# Fitting a nanobody to a Nudix hydrolase surface

The binder covers a patch made mostly of β-strands, with a helix and a loop alongside, on a Nudix hydrolase domain-containing protein from Paraburkholderia.

Target sequence: MKERATVICRRDDTVLFVRHRIRWPLPGGAVRANESPRQCAHRELEEETSLVAVSSAYLWQFVGFNKRHHVFIVEIADSADPQPRNEIRSCRGFVPRDIETLLVSVPTRSILELASGRRGHAWHWTTQRPRKAGSHDEHLPWQ

Starting nanobody: QVQLQESGGGLVQAGGSLRLSCAASGNISSGDGMGWYRQAPGKEREFVAAILSRGYTFYADSVKGRFTISRDNAKNTVYLQMNSLKPEDTAVYYCASGGPDYWGQGTQVTVSS

Here is the predicted structure of the unmutated complex.
Amino acid sequence: MKERATVICRRDDTVLFVRHRIRWPLPGGAVRANESPRQCAHRELEEETSLVAVSSAYLWQFVGFNKRHHVFIVEIADSADPQPRNEIRSCRGFVPRDIETLLVSVPTRSILELASGRRGHAWHWTTQRPRKAGSHDEHLPWQ
Amino acid sequence: QVQLQESGGGLVQAGGSLRLSCAASGNISSGDGMGWYRQAPGKEREFVAAILSRGYTFYADSVKGRFTISRDNAKNTVYLQMNSLKPEDTAVYYCASGGPDYWGQGTQVTVSS
Repeated sequence: MKERATVICRRDDTVLFVRHRIRWPLPGGAVRANESPRQCAHRELEEETSLVAVSSAYLWQFVGFNKRHHVFIVEIADSADPQPRNEIRSCRGFVPRDIETLLVSVPTRSILELASGRRGHAWHWTTQRPRKAGSHDEHLPWQ
Repeated sequence: QVQLQESGGGLVQAGGSLRLSCAASGNISSGDGMGWYRQAPGKEREFVAAILSRGYTFYADSVKGRFTISRDNAKNTVYLQMNSLKPEDTAVYYCASGGPDYWGQGTQVTVSS
């Protein structure tokens, strides 16, 4: 069974997605033979978006379509901005309302439904951030 | 190698409160978040709450507003304050660090109606 790691990267009320062609999956990829799922999550985030995880926490796993999916929530630097890399053409943050209609892969949709707890409009995770006050323009990292 | 020790579980009536503690020892990576998970009989282990190294917190919807995760870095300890407990919160609660590879022994929480 193949192992995959997937990243939930939040800033404010948005979640980061990547796009190769038409679909917007969450960042992630296949776990290599000599790496842990956590290492894979951090590596794939950097390879696809140029973002470096500062820390991460494991959320859950599930099995689908002959694959085991490991899901991590990650923390990045407050000033970091994503830059698409490799096959990725775009990186973009989406608010929960837009996520509900976003064209994603089946595994990404499953992850989002598990994370959201079936809110009709939005998913919510409470975040307290140790960041300095600033203008709105300084704190919109993936506009 | 990280060692994790949970404590604070017990029997409590519905509506009551408990505070769980997870003391961590050993070589803890500065990038590791710490979290609480629970497993009821016959169910899979599920996420409860997590706290990252910079203080960000995350909660499962089922516990949001009732549970609070916190961290005392001087004691290398993570806490879970559980308020307004319900019978469906009955489970073994596990502390974890660094993903799925490092688990504590678990502490039983039983909520009677």

Nothing here is measured in a lab: both the structures and the effect of each swap are computed predictions. Swaps are always in the binder, whose recognition loops are CDR1, CDR2 and CDR3. Numbering runs sequentially along each chain, without an antibody scheme.

## Trial 1: Gly31Tyr

How does Gly31Tyr affect recognition of the target? Predicted recognition looks essentially the same. This CDR1 position keeps its backbone hydrogen bond with target Ser56, and the new ring rests against target His42 and Ser55. The extra contact brings no clear benefit, so glycine stays.

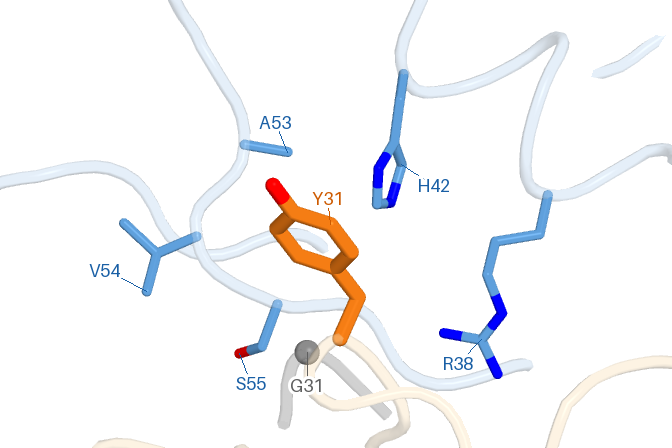
Gly31Tyr, with the old residue gray, the new side chain orange and target residues including His42 and Ser55 blue. These views use one predicted model apiece and draw its polar contacts as dashes; the discussion ignores those that don't recur across predictions.

## Trial 2: Leu52Ile

Does Leu52Ile damage the interface? Yes, binding is predicted to suffer. In CDR2, leucine lies against target Ser56, Ala57 and Glu75, whereas the isoleucine variant cannot be placed reliably. Branching closer to the backbone may spoil the fit.

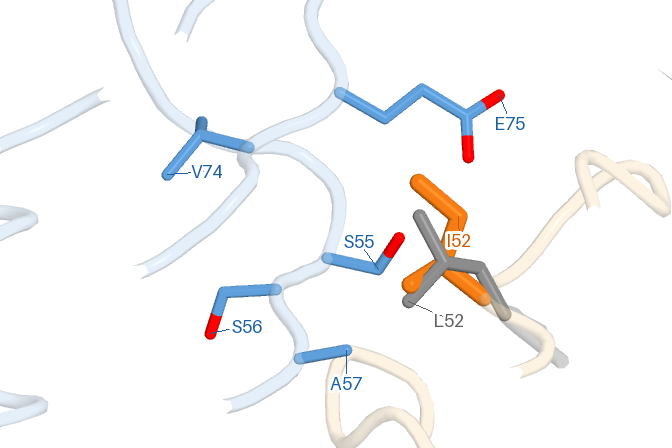
Leu52Ile beside target Ser56, Ala57 and Glu75.

## Trial 3: Gly33Asn

Is binding lower or higher after Gly33Asn? Far lower, by prediction. This CDR1 glycine forms a backbone-to-backbone hydrogen bond with target Ser56, and with asparagine no dependable arrangement emerges. There may be little room for a side chain.

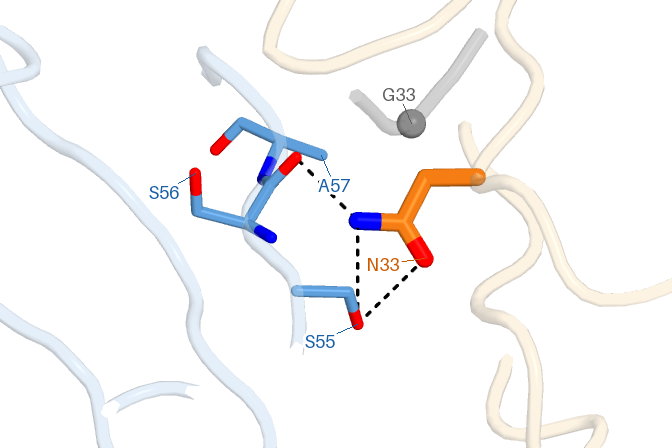
Gly33Asn beside target Ser55, Ser56 and Ala57.

## Trial 4: Gly99Met

Does Gly99Met leave binding intact? Yes, modelled binding is essentially untouched. The CDR3 glycine only grazes target Tyr58 and Phe72, while methionine reaches target Pro37. That hydrophobic contact appears to add little, and the swap is not kept.

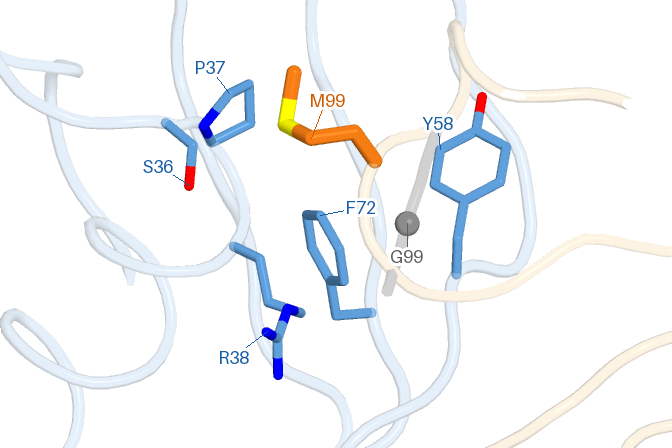
Gly99Met with target Pro37, Tyr58 and Phe72.

## Trial 5: Gly33Arg

What does Gly33Arg do to recognition? Predicted recognition suffers badly. Glycine bonds to the backbone of target Ser56, but the arginine variant has no trustworthy placement. With two quite different replacements faring so poorly, glycine's small size or backbone flexibility probably matters.

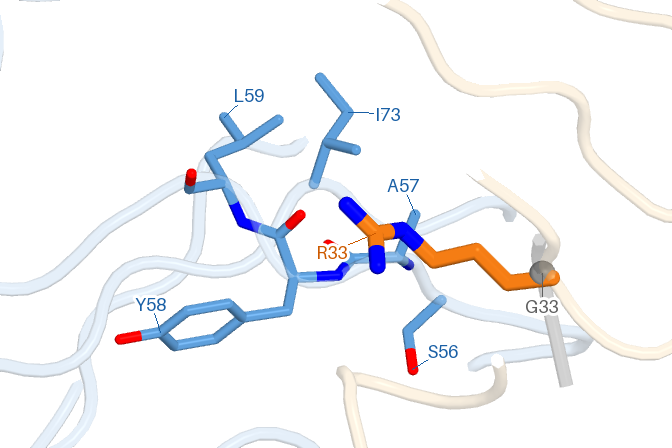
Gly33Arg laid onto the earlier design's pose, with target Ser56, Ala57 and Tyr58.

## Trial 6: Arg54Met

Does Arg54Met harm the interface? No, binding is expected to hold. The CDR2 arginine forms salt bridges with target Glu75 and Asp78 and a hydrogen bond to the backbone of target Ile76. Methionine gives these up but touches target Glu75 and bonds to it through its own backbone. The charge seems dispensable, though the swap is not carried forward.

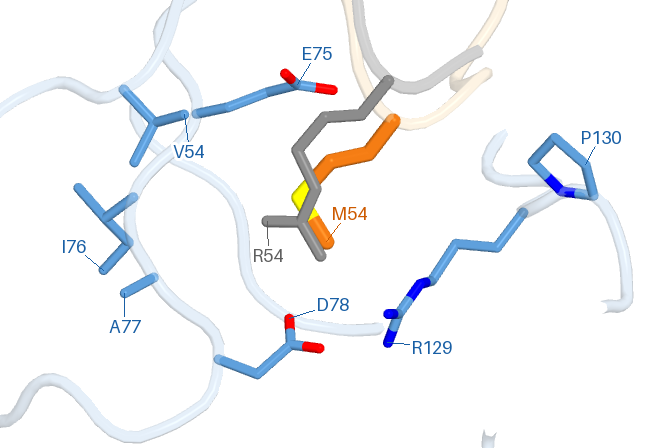
Arg54Met with target Glu75, Ile76 and Asp78.

## Trial 7: Phe58Pro

Is binding lower or higher with Phe58Pro? Predicted binding is higher, making this the best design so far. Both CDR2 residues touch target Ile73 and Trp125. Nearby, binder Leu52 gains target Ile73 and Val74, while binder Arg54 trades its salt bridge with target Glu75 for a backbone hydrogen bond. Proline's compact, rigid ring may help the loop settle differently.

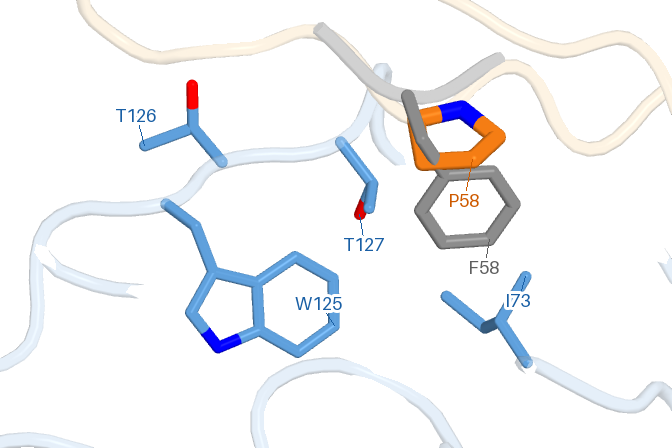
Phe58Pro beside target Ile73 and Trp125.

## Trial 8: Leu52Arg

Does binding stay intact after Leu52Arg? No, the swap impairs modelled binding. Leucine nestles between target stretches Ser55–Ala57 and Ile73–Glu75. With arginine the binder sits differently, forming salt bridges to target Glu100 and Glu113 near the like-charged target Arg109. The original site probably accommodates a long, charged side chain poorly.

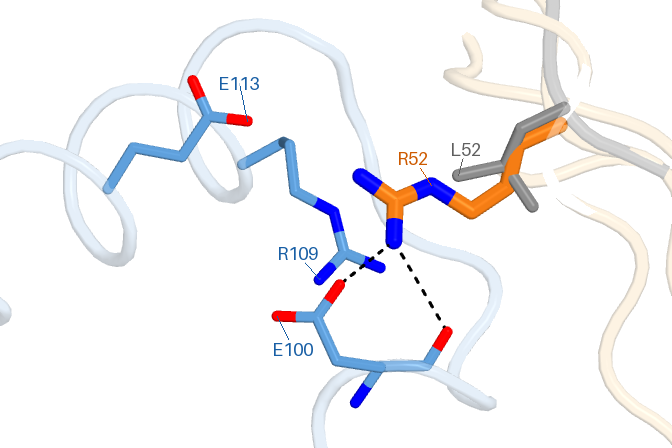
Leu52Arg, with the old binder laid onto the new pose, near target Glu100, Arg109 and Glu113.

## Trial 9: Ser53Thr and Arg54Leu

How do Ser53Thr and Arg54Leu together affect recognition? Predicted recognition improves, and both join the best design so far. In CDR2, serine hydrogen-bonds to target Ser55; threonine touches target Val54 and makes backbone hydrogen bonds to target Ser55 and Glu75. Leucine keeps arginine's contacts with target Val54 and Glu75 but loses the salt bridge to target Asp78. The backbone of binder Gly55 also bonds to target Glu75. A closer backbone fit may explain the gain, but neither swap can be credited alone.

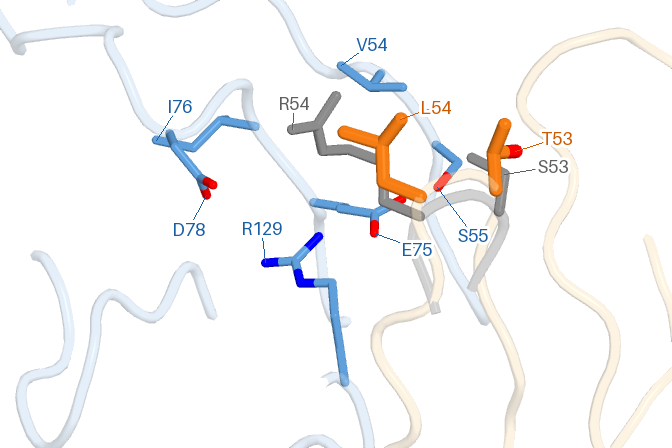
Ser53Thr and Arg54Leu with target Val54, Ser55, Glu75 and Asp78.

## Trial 10: Thr53Leu

Is the interface damaged by Thr53Leu? No, computed binding holds. Leucine preserves the contact with target Val54 and the backbone bonds to target Ser55 and Glu75, suggesting that threonine's hydroxyl is unnecessary. With no clear gain, threonine stays.

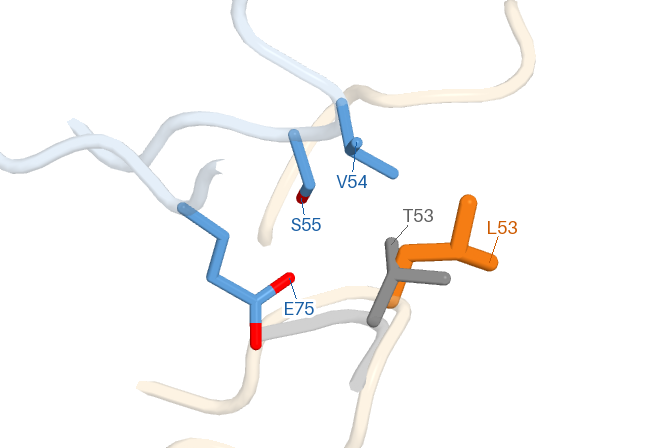
Thr53Leu beside target Val54, Ser55 and Glu75.

## Trial 11: Gly31Ile

Does binding fall or rise after Gly31Ile? It is predicted to rise, and the swap is kept. Glycine's backbone bond with target Ser56 disappears, and isoleucine finds no consistent partner on the target. The contacts do not explain this improvement.

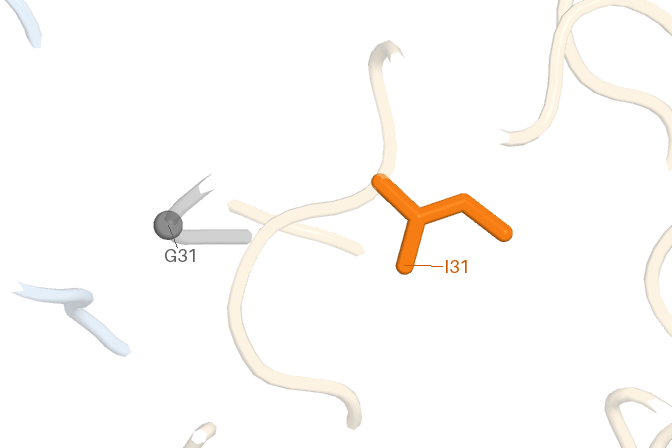
Gly31Ile, with the old binder laid onto the new pose and no target residue near enough to draw.

## Trial 12: Asp32Asn

Does Asp32Asn preserve binding? Yes, predicted binding is about the same. In CDR1, a salt bridge with target Arg38 becomes a hydrogen bond. A neutral polar partner seems sufficient, but the best design so far retains aspartate.

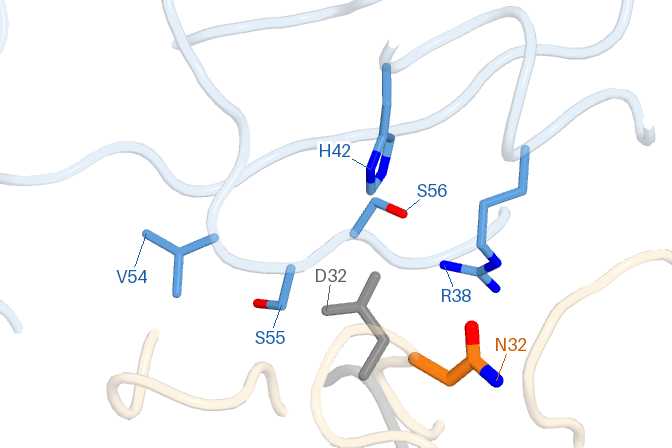
Asp32Asn with target Arg38, His42 and Ser55.

## Trial 13: Asp32Leu

What is the effect of Asp32Leu on recognition? Modelled recognition suffers. Leucine touches target Arg38 and Ser55 but cannot form the salt bridge, and binder Gly33 loses its backbone bond with target Ser56. Since asparagine is tolerated, the likely problem is leaving target Arg38 without a polar side chain to pair with.

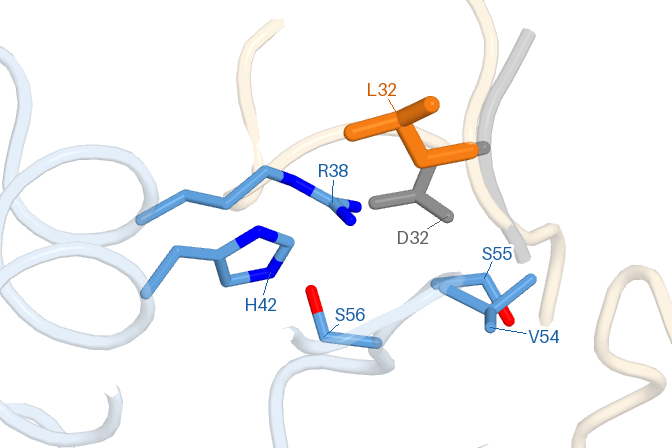
Asp32Leu with target Arg38, Ser55 and Ser56.

## Trial 14: Pro100Leu

Does Pro100Leu damage the interface? No, it is expected to benefit binding and is carried forward. Both CDR3 residues lean on target Tyr58, but binder Gly98 now forms a backbone-to-backbone hydrogen bond with that tyrosine, while binder Gly33 loses its bond with target Ser56. Removing proline's constraint may let CDR3 align with the strand.

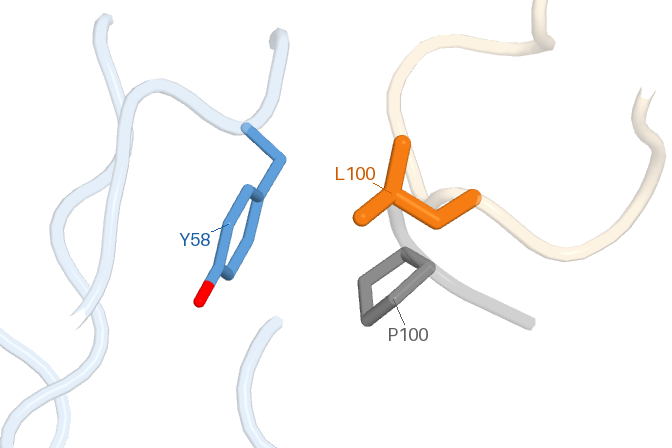
Pro100Leu beside target Tyr58.

## Trial 15: Asp32Asn and Pro58Phe

Is binding lower or higher after Asp32Asn with Pro58Phe? Lower, by prediction, so neither is kept. Asparagine loses the salt bridge to target Arg38, while phenylalanine keeps proline's contact with target Ile73 and adds target Trp125. The earlier single swaps point toward losing proline as the cause, although this trial cannot separate the two.

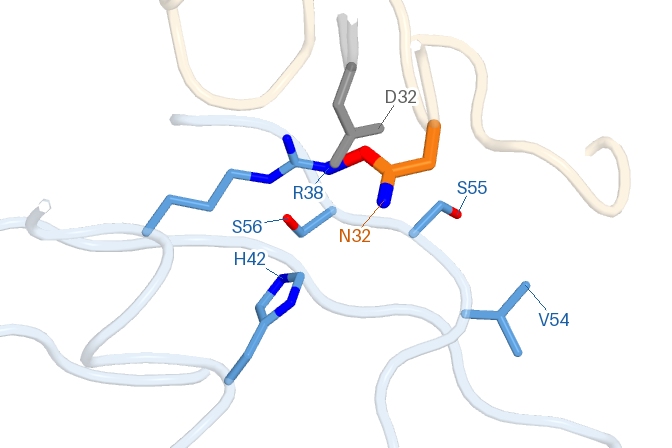
Asp32Asn with target Arg38, Val54 and Ser55.

## Trial 16: Thr53His

Does Thr53His leave binding intact? Yes, computed binding is essentially unchanged. Like threonine, histidine touches target Val54 and makes backbone bonds to target Ser55 and Glu75. Those shared bonds may explain the position's tolerance, and threonine stays.

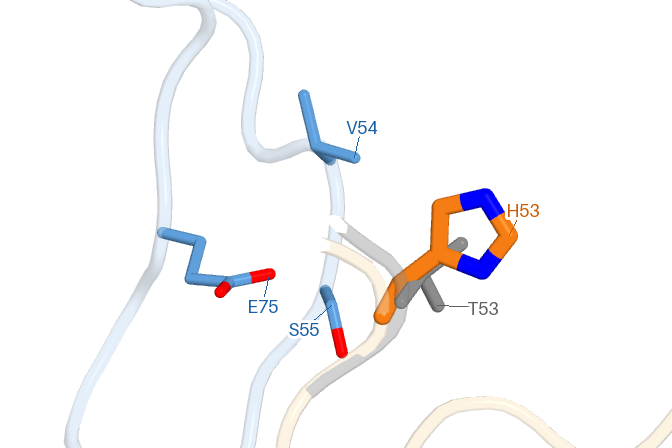
Thr53His beside target Val54, Ser55 and Glu75.

## The best design overall

The design from trial 14 carries Gly31Ile, Ser53Thr, Arg54Leu, Phe58Pro and Pro100Leu. Its predicted interface is far better than the starting one, though modelled with only moderate confidence.

Final sequence: QVQLQESGGGLVQAGGSLRLSCAASGNISSIDGMGWYRQAPGKEREFVAAILTLGYTPYADSVKGRFTISRDNAKNTVYLQMNSLKPEDTAVYYCASGGLDYWGQGTQVTVSS

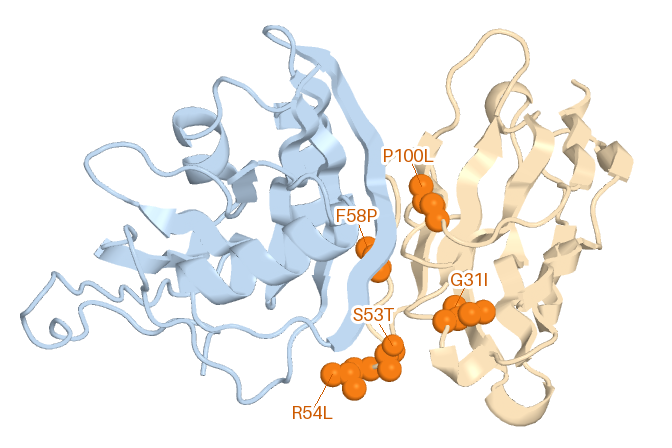
The whole final complex, with the target pale blue, the binder pale orange and side chains that differ from the start as orange spheres.

## What this target wants from a binder

The predictions favor a CDR2 that fits closely against the target's strands. Binder Leu52 lies on target Ser56, Ala57 and Glu75, while the backbone of binder positions 53–55 bonds to target Glu75. Binder position 53 accepts threonine, leucine or histidine, position 54 needs no positive charge, and position 58 prefers proline to phenylalanine beside target Ile73.

Elsewhere, they favor aspartate or asparagine at binder position 32, facing target Arg38, and leucine at binder position 100, against target Tyr58. Isoleucine at binder position 31 helps for unclear reasons. Binder Tyr37, Phe47 and Tyr56 supply aromatic contacts with target Tyr58, Leu59 and Arg10, respectively, but no trial tests them.

The predictions argue against asparagine or arginine in place of binder Gly33, isoleucine or arginine in place of binder Leu52, and leucine at binder position 32. Added contacts alone do not reliably improve predicted binding; how the backbone sits appears to matter more.